# Substitutions in a Minibinder Against a PadR Family Regulator

The target was a bacterial PadR family transcriptional regulator.

Target sequence: YVIGSDAIRGYNDTFILSILQSGASYGYAISKRIREISNEQYSIKETTLYSAFTRLEKNGYIESFPGEVTHGKKRTYYQITH

Starting binder sequence: SPNLRNLKKLKDMVDDIDDIIALKILARLIKQLIKEEAKKDDEESKIKLRLLKKIYKKIKDKIKELKRKEEEKEEEEESQ

Computed backbone of the complex, before any changes:
């Protein structure tokens, strides 16, 4: 069984890419934005989110960098590549 | 041009999304990007804005088609 794998997970990729069009962000903030824009109808699982980051970075659409401490934690930030 | 590659990928990915809730979420995100881009006044922003509007229309058209298909299925099931 392969979920229509990249295609199904593609809608999560579109959410992430859309959010990052506005600027760099990190996992918790992206997850929160998805919940907010969906009026709590959709919450992306953490494992799904980080798998999408890996896929998008591998394919050259986003890049990661270490960010400053946010909410008491050091965060990995992601941004759209050029 | 920066970010256009990502938007072109996003446009193509709409073809593979068959979940109405997912499409509604994406439509809201794209509409916000349109609002942000409409505030800018340079040539890159005009190109990006045209692409964002095309993506938005594509999403709305697909939601309409999927809703029509759901209504047809419900009518068939009710008439069994």
């Amino acid at each position: 069984y392969v979920i229509g794998s990249d295609a199904i997970r593609g809608y999560n990729d579109t959410f992430i890419l859309s959010i990052l069009q506005s600027g760099a962000s990190y996992g918790y903030a992206i997850s929160k934005r998805i919940r907010e824009i969906s009026n709590e109808q959709y919450s992306i699982k953490e494992t799904t989110l980080y798998s999408a980051f890996t896929r998008l970075e591998k394919n050259g659409y986003i890049e990661s960098f270490p960010g400053e401490v946010t909410h008491g934690k050091k965060r990995t930030y992601y941004q759209i590549t050029h | 041009s920066p970010n256009l590659r990502n938007l072109k990928k996003l446009k193509d990915m709409v073809d593979d999304i068959d979940d109405i809730i997912a499409l509604k979420i994406l439509a809201r995100l794209i509409k916000q990007l349109i609002k942000e881009e409409a505030k800018k006044d340079d040539e890159e922003s005009k190109i990006k804005l045209r692409l964002l509007k095309k993506i938005y229309k594509k999403i709305k058209d697909k939601i309409k088609e999927l809703k029509r298909k759901e209504e047809e299925k419900e009518e068939e099931e009710e008439s069994q």

All structures and outcomes below were computed, and none was confirmed by experiment.

## Trial 1: I17E/R28L

I17E/R28L left the design a far weaker predicted binder than its parent, the starting sequence. The binder's loop residue Ile17 had rested against target Tyr11, while Arg28 in helix 2 had contacted target Ile37 and hydrogen-bonded to its backbone. The variant could not be placed reliably. A charge beside the aromatic ring, the loss of a hydrogen-bond donor, or both may have been responsible.

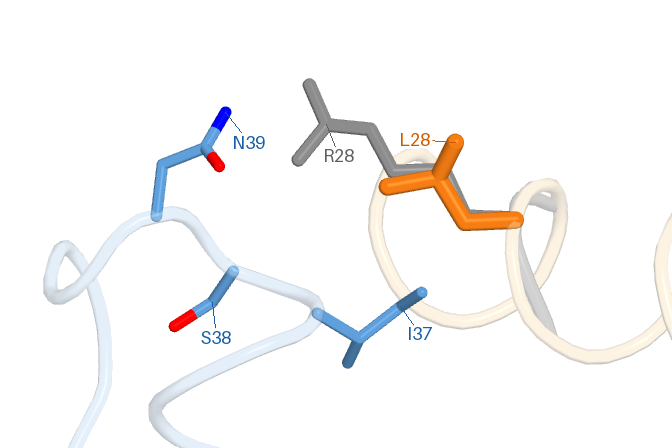
R28L overlaid on the parent's pose near target Ile37, Ser38 and Asn39, with the old side chain gray, the new one orange and target residues blue. Each close-up shows one of several predicted models, with close polar atoms joined by dashes; the discussion ignores those that don't recur across predictions.

## Trial 2: L10S/A22Y

Against the target, L10S/A22Y was predicted to perform far worse than the parent. Binder Leu10 in helix 1 had lain against target Thr14, Leu17 and Ser18, and binder Ala22 in helix 2 against target Tyr11. No trustworthy complex emerged. Serine probably gave up nonpolar packing, and tyrosine may have been too bulky for the space alanine had occupied.

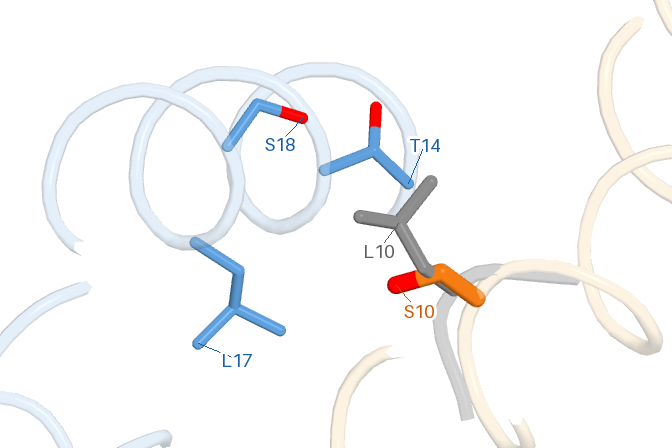
L10S overlaid on the parent's pose beside target Thr14, Leu17 and Ser18.

## Trial 3: R5M/L29V

The computed verdict on R5M/L29V was sharply reduced binding. Binder Arg5 in helix 1 had hydrogen-bonded to the target's Gly60 backbone and leaned on its Tyr61. Binder Leu29 in helix 2 had nestled among target Phe15, Ser18, Ile19 and Ile37. The variant's placement was uncertain, but methionine could not donate that hydrogen bond, and valine may have underfilled the largely hydrophobic pocket.

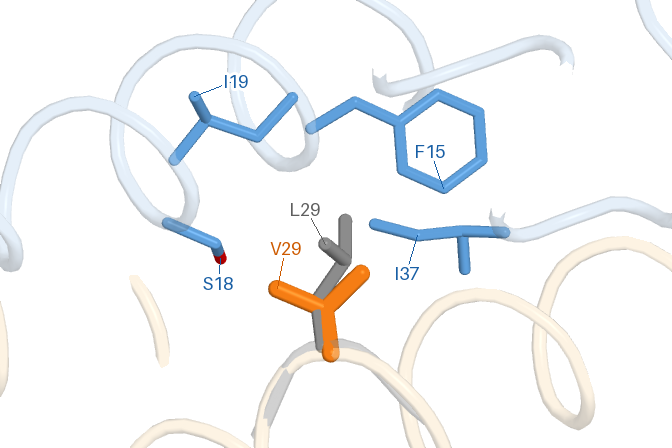
L29V with target Phe15, Ser18, Ile19 and Ile37.

## Trial 4: D18E/Q32E

D18E/Q32E counted as a predicted winner for binding the target, and it became the parent. Binder position 18, in the loop, made no consistent target contact before or after. In helix 2, binder Gln32 had grazed target Arg33, and its replacement grazed target Ile37 as well. Attraction between glutamate and arginine may have helped, but such faint contacts did not establish the cause, and neither substitution was tested alone.

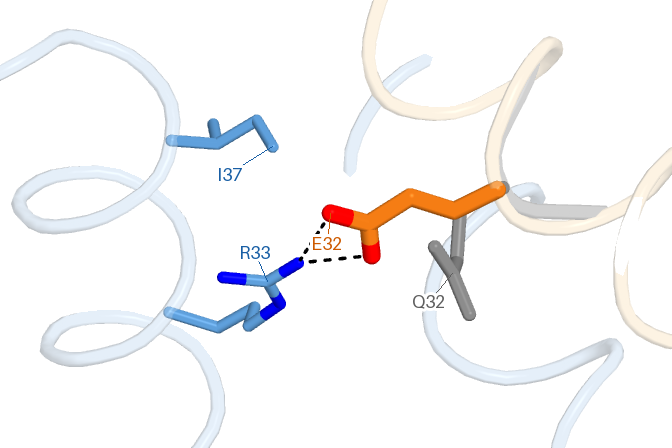
Q32E with target Arg33 and Ile37.

## Trial 5: D19L/L29V

The modelled consequence of D19L/L29V was greatly weakened binding. The binder's loop residue Asp19 had only brushed target Tyr1, Ile3 and Tyr11, whereas binder Leu29 had filled the pocket beside target Phe15 and Ile19. The variant found no dependable position. Both variants carrying L29V had now fared badly, which cast suspicion on the shorter side chain without isolating it.

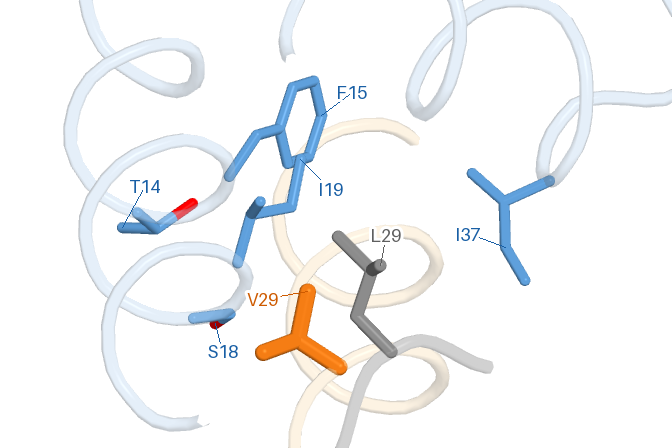
L29V overlaid on the parent's pose among target Thr14, Phe15, Ser18, Ile19 and Ile37.

## Trial 6: R5H/I25A

For R5H/I25A, predicted binding showed a large loss relative to the parent. Binder His5 still met target Tyr61 but lacked arginine's hydrogen bonds to target Gly60 and Thr81. In helix 2, binder Ile25 had contacted target Phe15, Ser38 and Tyr42; alanine exchanged the last of these for target Ile37. Binder Leu10 and Leu33 also lost touch with target Ser18. Missing hydrogen bonds and thinner packing could each have contributed.

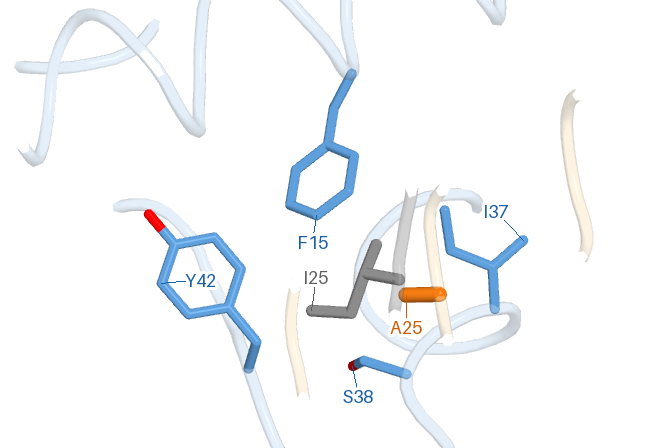
I25A with target Phe15, Ile37, Ser38 and Tyr42.

## Trial 7: E18N/R28Y

E18N/R28Y left the design a weaker predicted binder. Binder Tyr28 still lay against target Ile37, but arginine's hydrogen bond to that residue's backbone was gone. Binder position 18 remained without a stable target contact. The change at 28 therefore seemed the likelier cause, perhaps because a rigid ring suited this site less than a long, flexible, positive side chain.

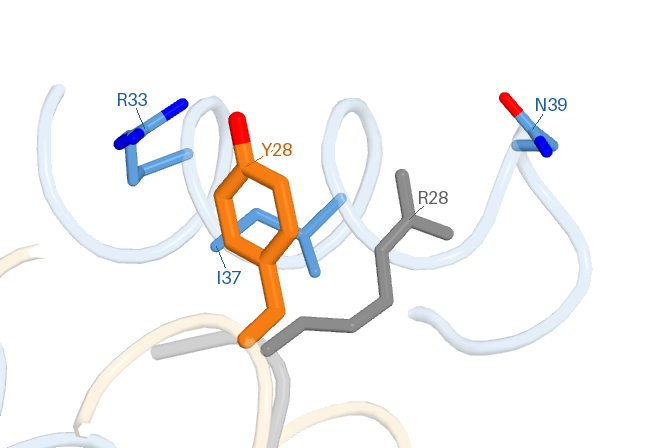
R28Y with target Arg33, Ile37 and Asn39.

## Trial 8: R5K/I25V

Against the target, R5K/I25V performed far worse than the parent in the prediction. Binder Lys5 kept the positive charge, yet lost the hydrogen bonds to target Gly60 and Thr81 and scarcely reached target Tyr61. Binder Val25 retained isoleucine's partners with a smaller side chain. New contacts from binder Asp19, Ile21 and Ala22 to target Tyr42 did not compensate. The lost bonds suggested position 5, although reduced bulk at 25 could also have mattered.

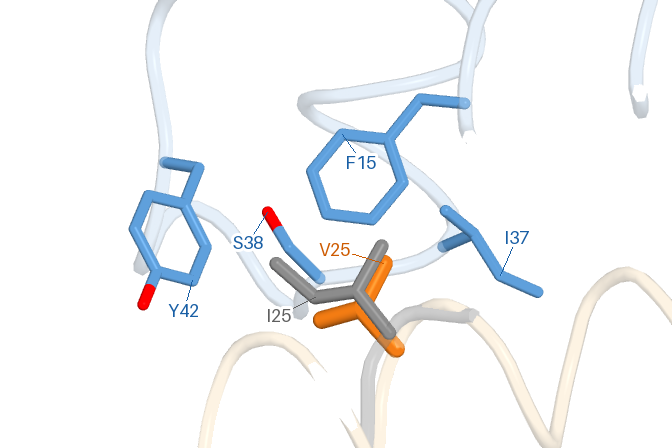
I25V with target Phe15, Ile37, Ser38 and Tyr42.

## Trial 9: M13Q/A22V

The verdict on M13Q/A22V was a steep fall in predicted binding. Binder Met13 in helix 1 had covered target Asp13 and Thr14, and binder Ala22 had sat against target Tyr11. No reliable arrangement was found. Glutamine may have been too polar, or valine may have crowded the target's ring, a reading consistent with the earlier loss involving A22Y.

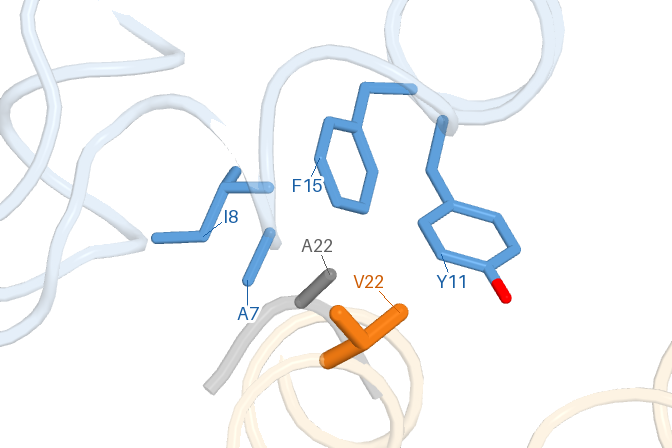
A22V with target Ala7, Ile8, Tyr11 and Phe15.

## Trial 10: D19L/I25Q

D19L/I25Q was a heavy loser for predicted binding. Binder Asp19 had been peripheral, while binder Ile25 had fitted against target Ser38 and the rings of target Phe15 and Tyr42. The variant's pose was too uncertain to interpret. A polar amide on that aromatic patch was a plausible cause, but D19L had also appeared in an earlier loss and could not be cleared.

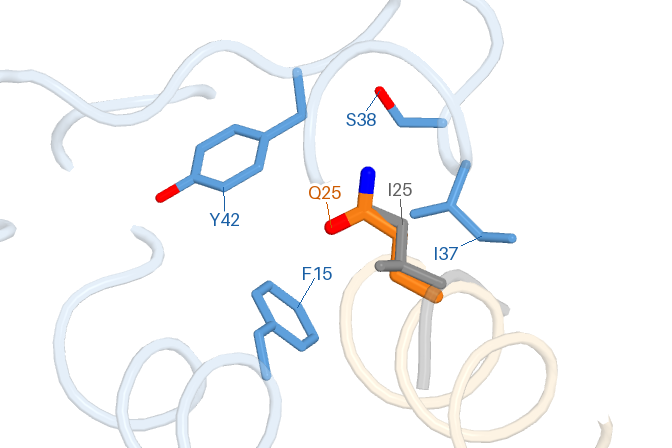
I25Q overlaid on the parent's pose beside target Phe15, Ile37, Ser38 and Tyr42.

## Trial 11: N6V/E18N

The predicted consequence of N6V/E18N was strengthened binding, and this variant became the parent, retaining Q32E. Binder Asn6 in helix 1 had contacted target Tyr61 and Ile80 and hydrogen-bonded to the tyrosine's backbone. Valine instead settled against target Leu17 and Ile80, so a better hydrophobic match may have outweighed the lost bond. Binder Asn18 had no lasting target contact, though an indirect contribution remained possible.

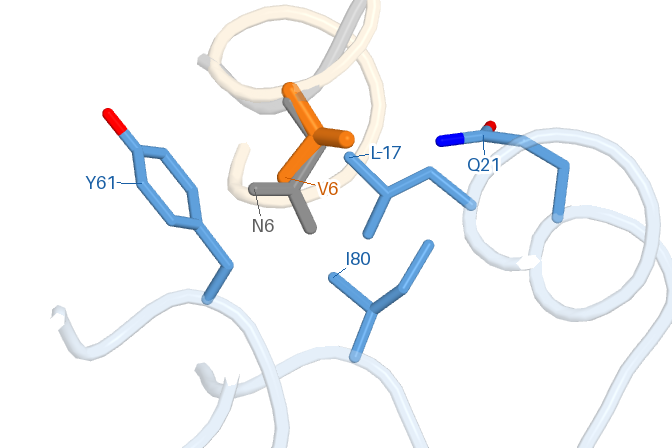
N6V with target Leu17, Gln21, Tyr61 and Ile80.

## Trial 12: N3K/R28K

For N3K/R28K, computed binding came out at rough parity with the parent. In helix 1, binder Asn3 had touched target Gln21; lysine added hydrogen bonding with that residue and reached target Ile80. Binder Lys28 stayed against target Ile37 but lost the bond to its backbone. The effects may have cancelled, or both may have been small. Neither substitution was kept.

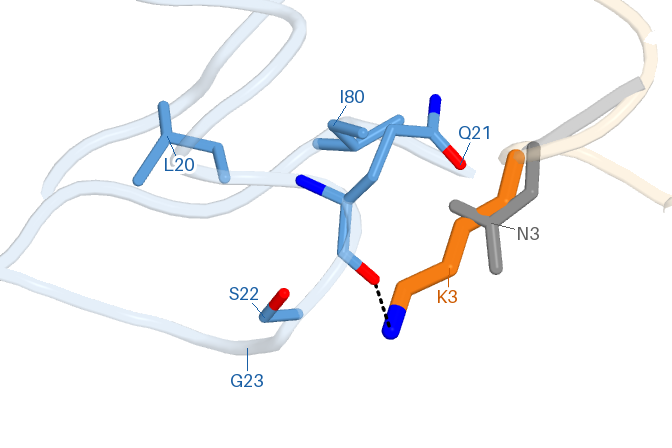
N3K with target Leu20, Gln21, Ser22, Gly23 and Ile80.

## Trial 13: L7V/L10I

L7V/L10I left the design about as good a binder in the prediction, and the parent stayed. In helix 1, binder Val7 preserved the contact with target Gln21, while binder Ile10 kept target Thr14 and added target Leu17. These positions apparently tolerated a change of shape when both side chains remained aliphatic.

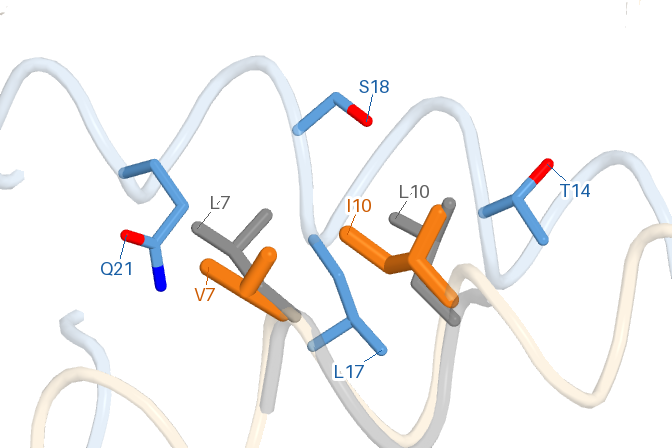
L10I and L7V with target Thr14, Leu17, Ser18 and Gln21.

## Trial 14: K9E/K48E

Against the target, K9E/K48E was predicted to perform on par with the parent, and it was not carried forward. Binder Glu9 in helix 1 lay against target Tyr61 as lysine had. In helix 3, binder Lys48 had merely skimmed target Gln21, and glutamate made no persistent contact. Neither positive charge appeared essential.

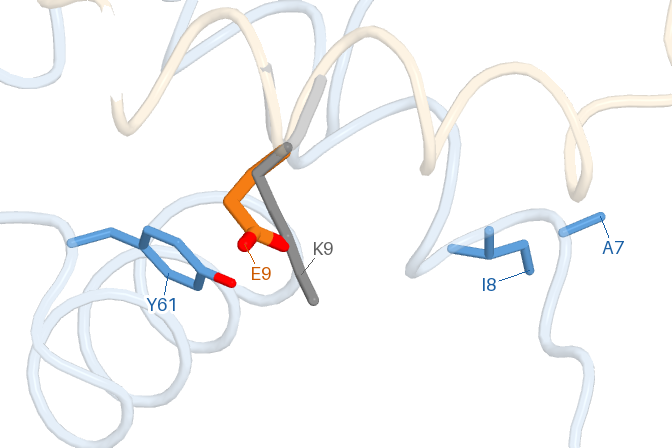
K9E with target Ala7, Ile8 and Tyr61.

## Trial 15: M13Y/E32D

The modelled verdict on M13Y/E32D was essentially unchanged binding, so the parent was retained. Binder Tyr13 gave up methionine's contact with target Asp13, kept Thr14, and reached target Ile8 and Gly10, hydrogen-bonding to the glycine's backbone. Binder Asp32 turned a glancing contact with target Arg33 into a salt bridge. Meanwhile, binder Arg28 lost its hydrogen bond to target Ile37, which may have offset these additions.

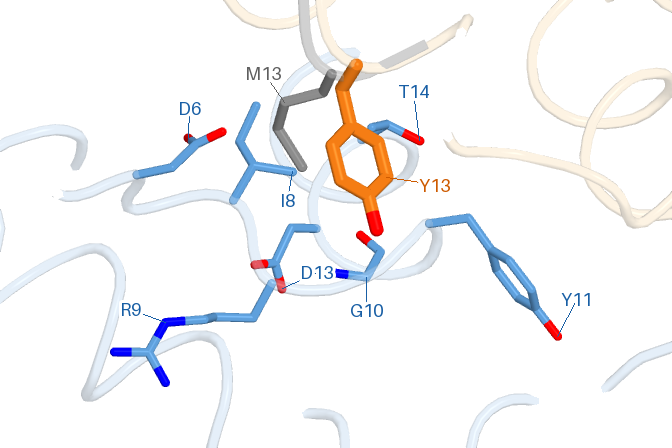
M13Y with nearby target residues including Ile8, Gly10, Asp13 and Thr14.

## Trial 16: I25Q/L29F

I25Q/L29F counted as a predicted loser for binding, by a wide margin. Binder Ile25 and Leu29, a helical turn apart, had both pressed on target Phe15 and its surroundings. The variant could not be positioned with confidence. Glutamine again brought polarity to an aromatic patch, and phenylalanine may have overfilled a pocket suited to leucine.

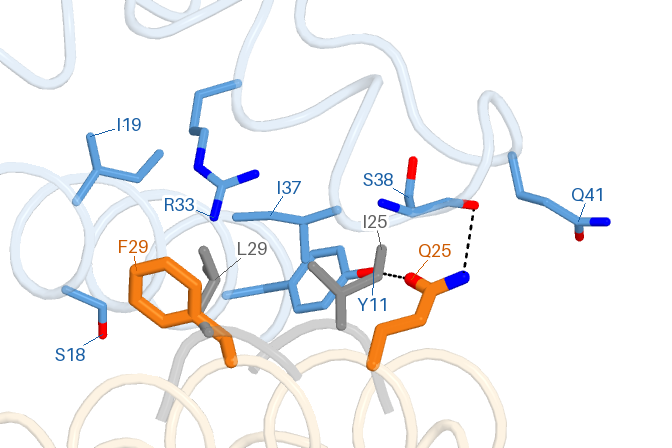
L29F and I25Q with target residues including Ser18, Ile19, Ile37 and Ser38.

## Trial 17: L26K/R28I

The expected consequence of L26K/R28I was much weaker binding. Binder Leu26 in helix 2 had packed against target Thr14 and Phe15, which lysine hardly reached. Binder Ile28 contacted target Ile37 without arginine's hydrogen bond, and the bond from binder Glu36 to target Ser22 also disappeared. A charge on the hydrophobic face was probably costly, though R28I may have shared the blame.

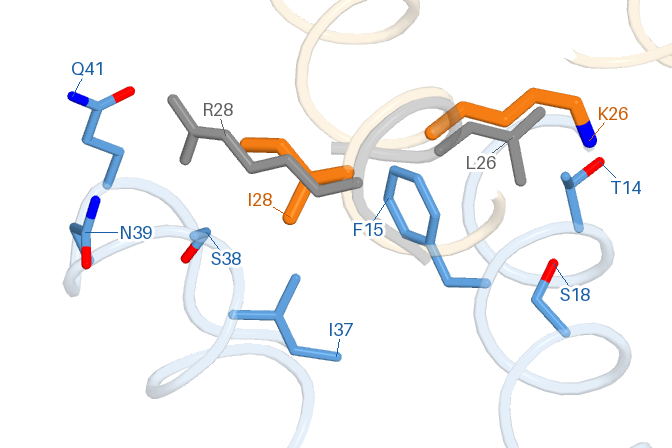
L26K and R28I with target residues including Thr14, Phe15, Ser18 and Ile37.

## Trial 18: L26R/E32L

For L26R/E32L, the result was a large loss in predicted binding relative to the parent. No credible pose was obtained. Arginine put a charge where binder Leu26 had met target Thr14 and Phe15, echoing the previous trial. Leucine at binder position 32 also removed any charge attraction to target Arg33, so either substitution could have hurt.

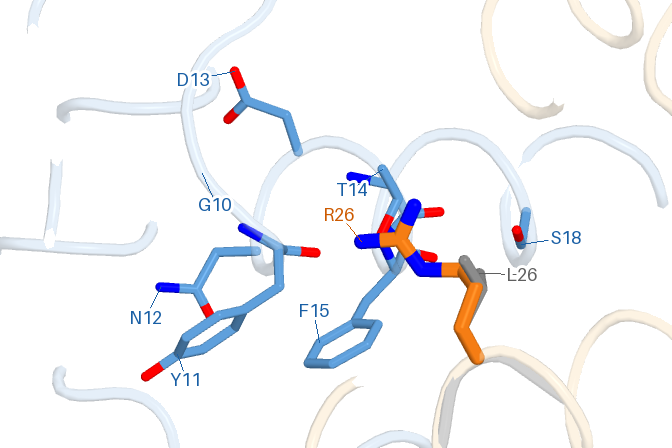
L26R overlaid on the parent's pose near target residues including Tyr11, Thr14, Phe15 and Ser18.

## The final design: N6V/D18N/Q32E

The best design overall came from trial 11 and had a confidently predicted interface. It differed from the start by N6V/D18N/Q32E, with position 18 having passed through glutamate.

Final binder sequence: SPNLRVLKKLKDMVDDINDIIALKILARLIKELIKEEAKKDDEESKIKLRLLKKIYKKIKDKIKELKRKEEEKEEEEESQ

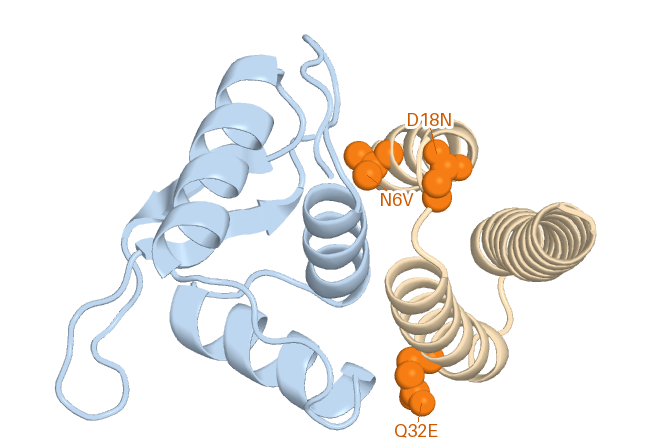
The final complex, with the target pale blue, the binder pale orange and the side chains that differ from the start as orange spheres.

## What this target wants from a binder

The predictions favored an aliphatic face on binder helix 2, with Ile25, Leu26 and Leu29 gathered around target Phe15. Beside it, binder Ile17 and the small Ala22 met target Tyr11. On helix 1, they favored nonpolar side chains at binder position 6, against target Leu17 and Ile80, and position 10, against target Thr14. Because substitutions came in pairs, each of these preferences remained an inference.

Around this core, the predictions favored arginine at binder position 5, hydrogen-bonded to target Thr81, and a long positive side chain at 28, beside target Ile37. An acidic residue at binder position 32 suited target Arg33. Binder positions 3, 7, 9 and 48 tolerated the changes tried, as did 10 with isoleucine and 13 with tyrosine, but added contacts did not guarantee better predicted binding.

The binder changes to avoid were those that recurred in large predicted losses: charge at 26, smaller or polar residues at 25, a smaller or bulkier residue at 29, enlargement of Ala22, replacement of Arg5 and, less certainly, leucine at 19.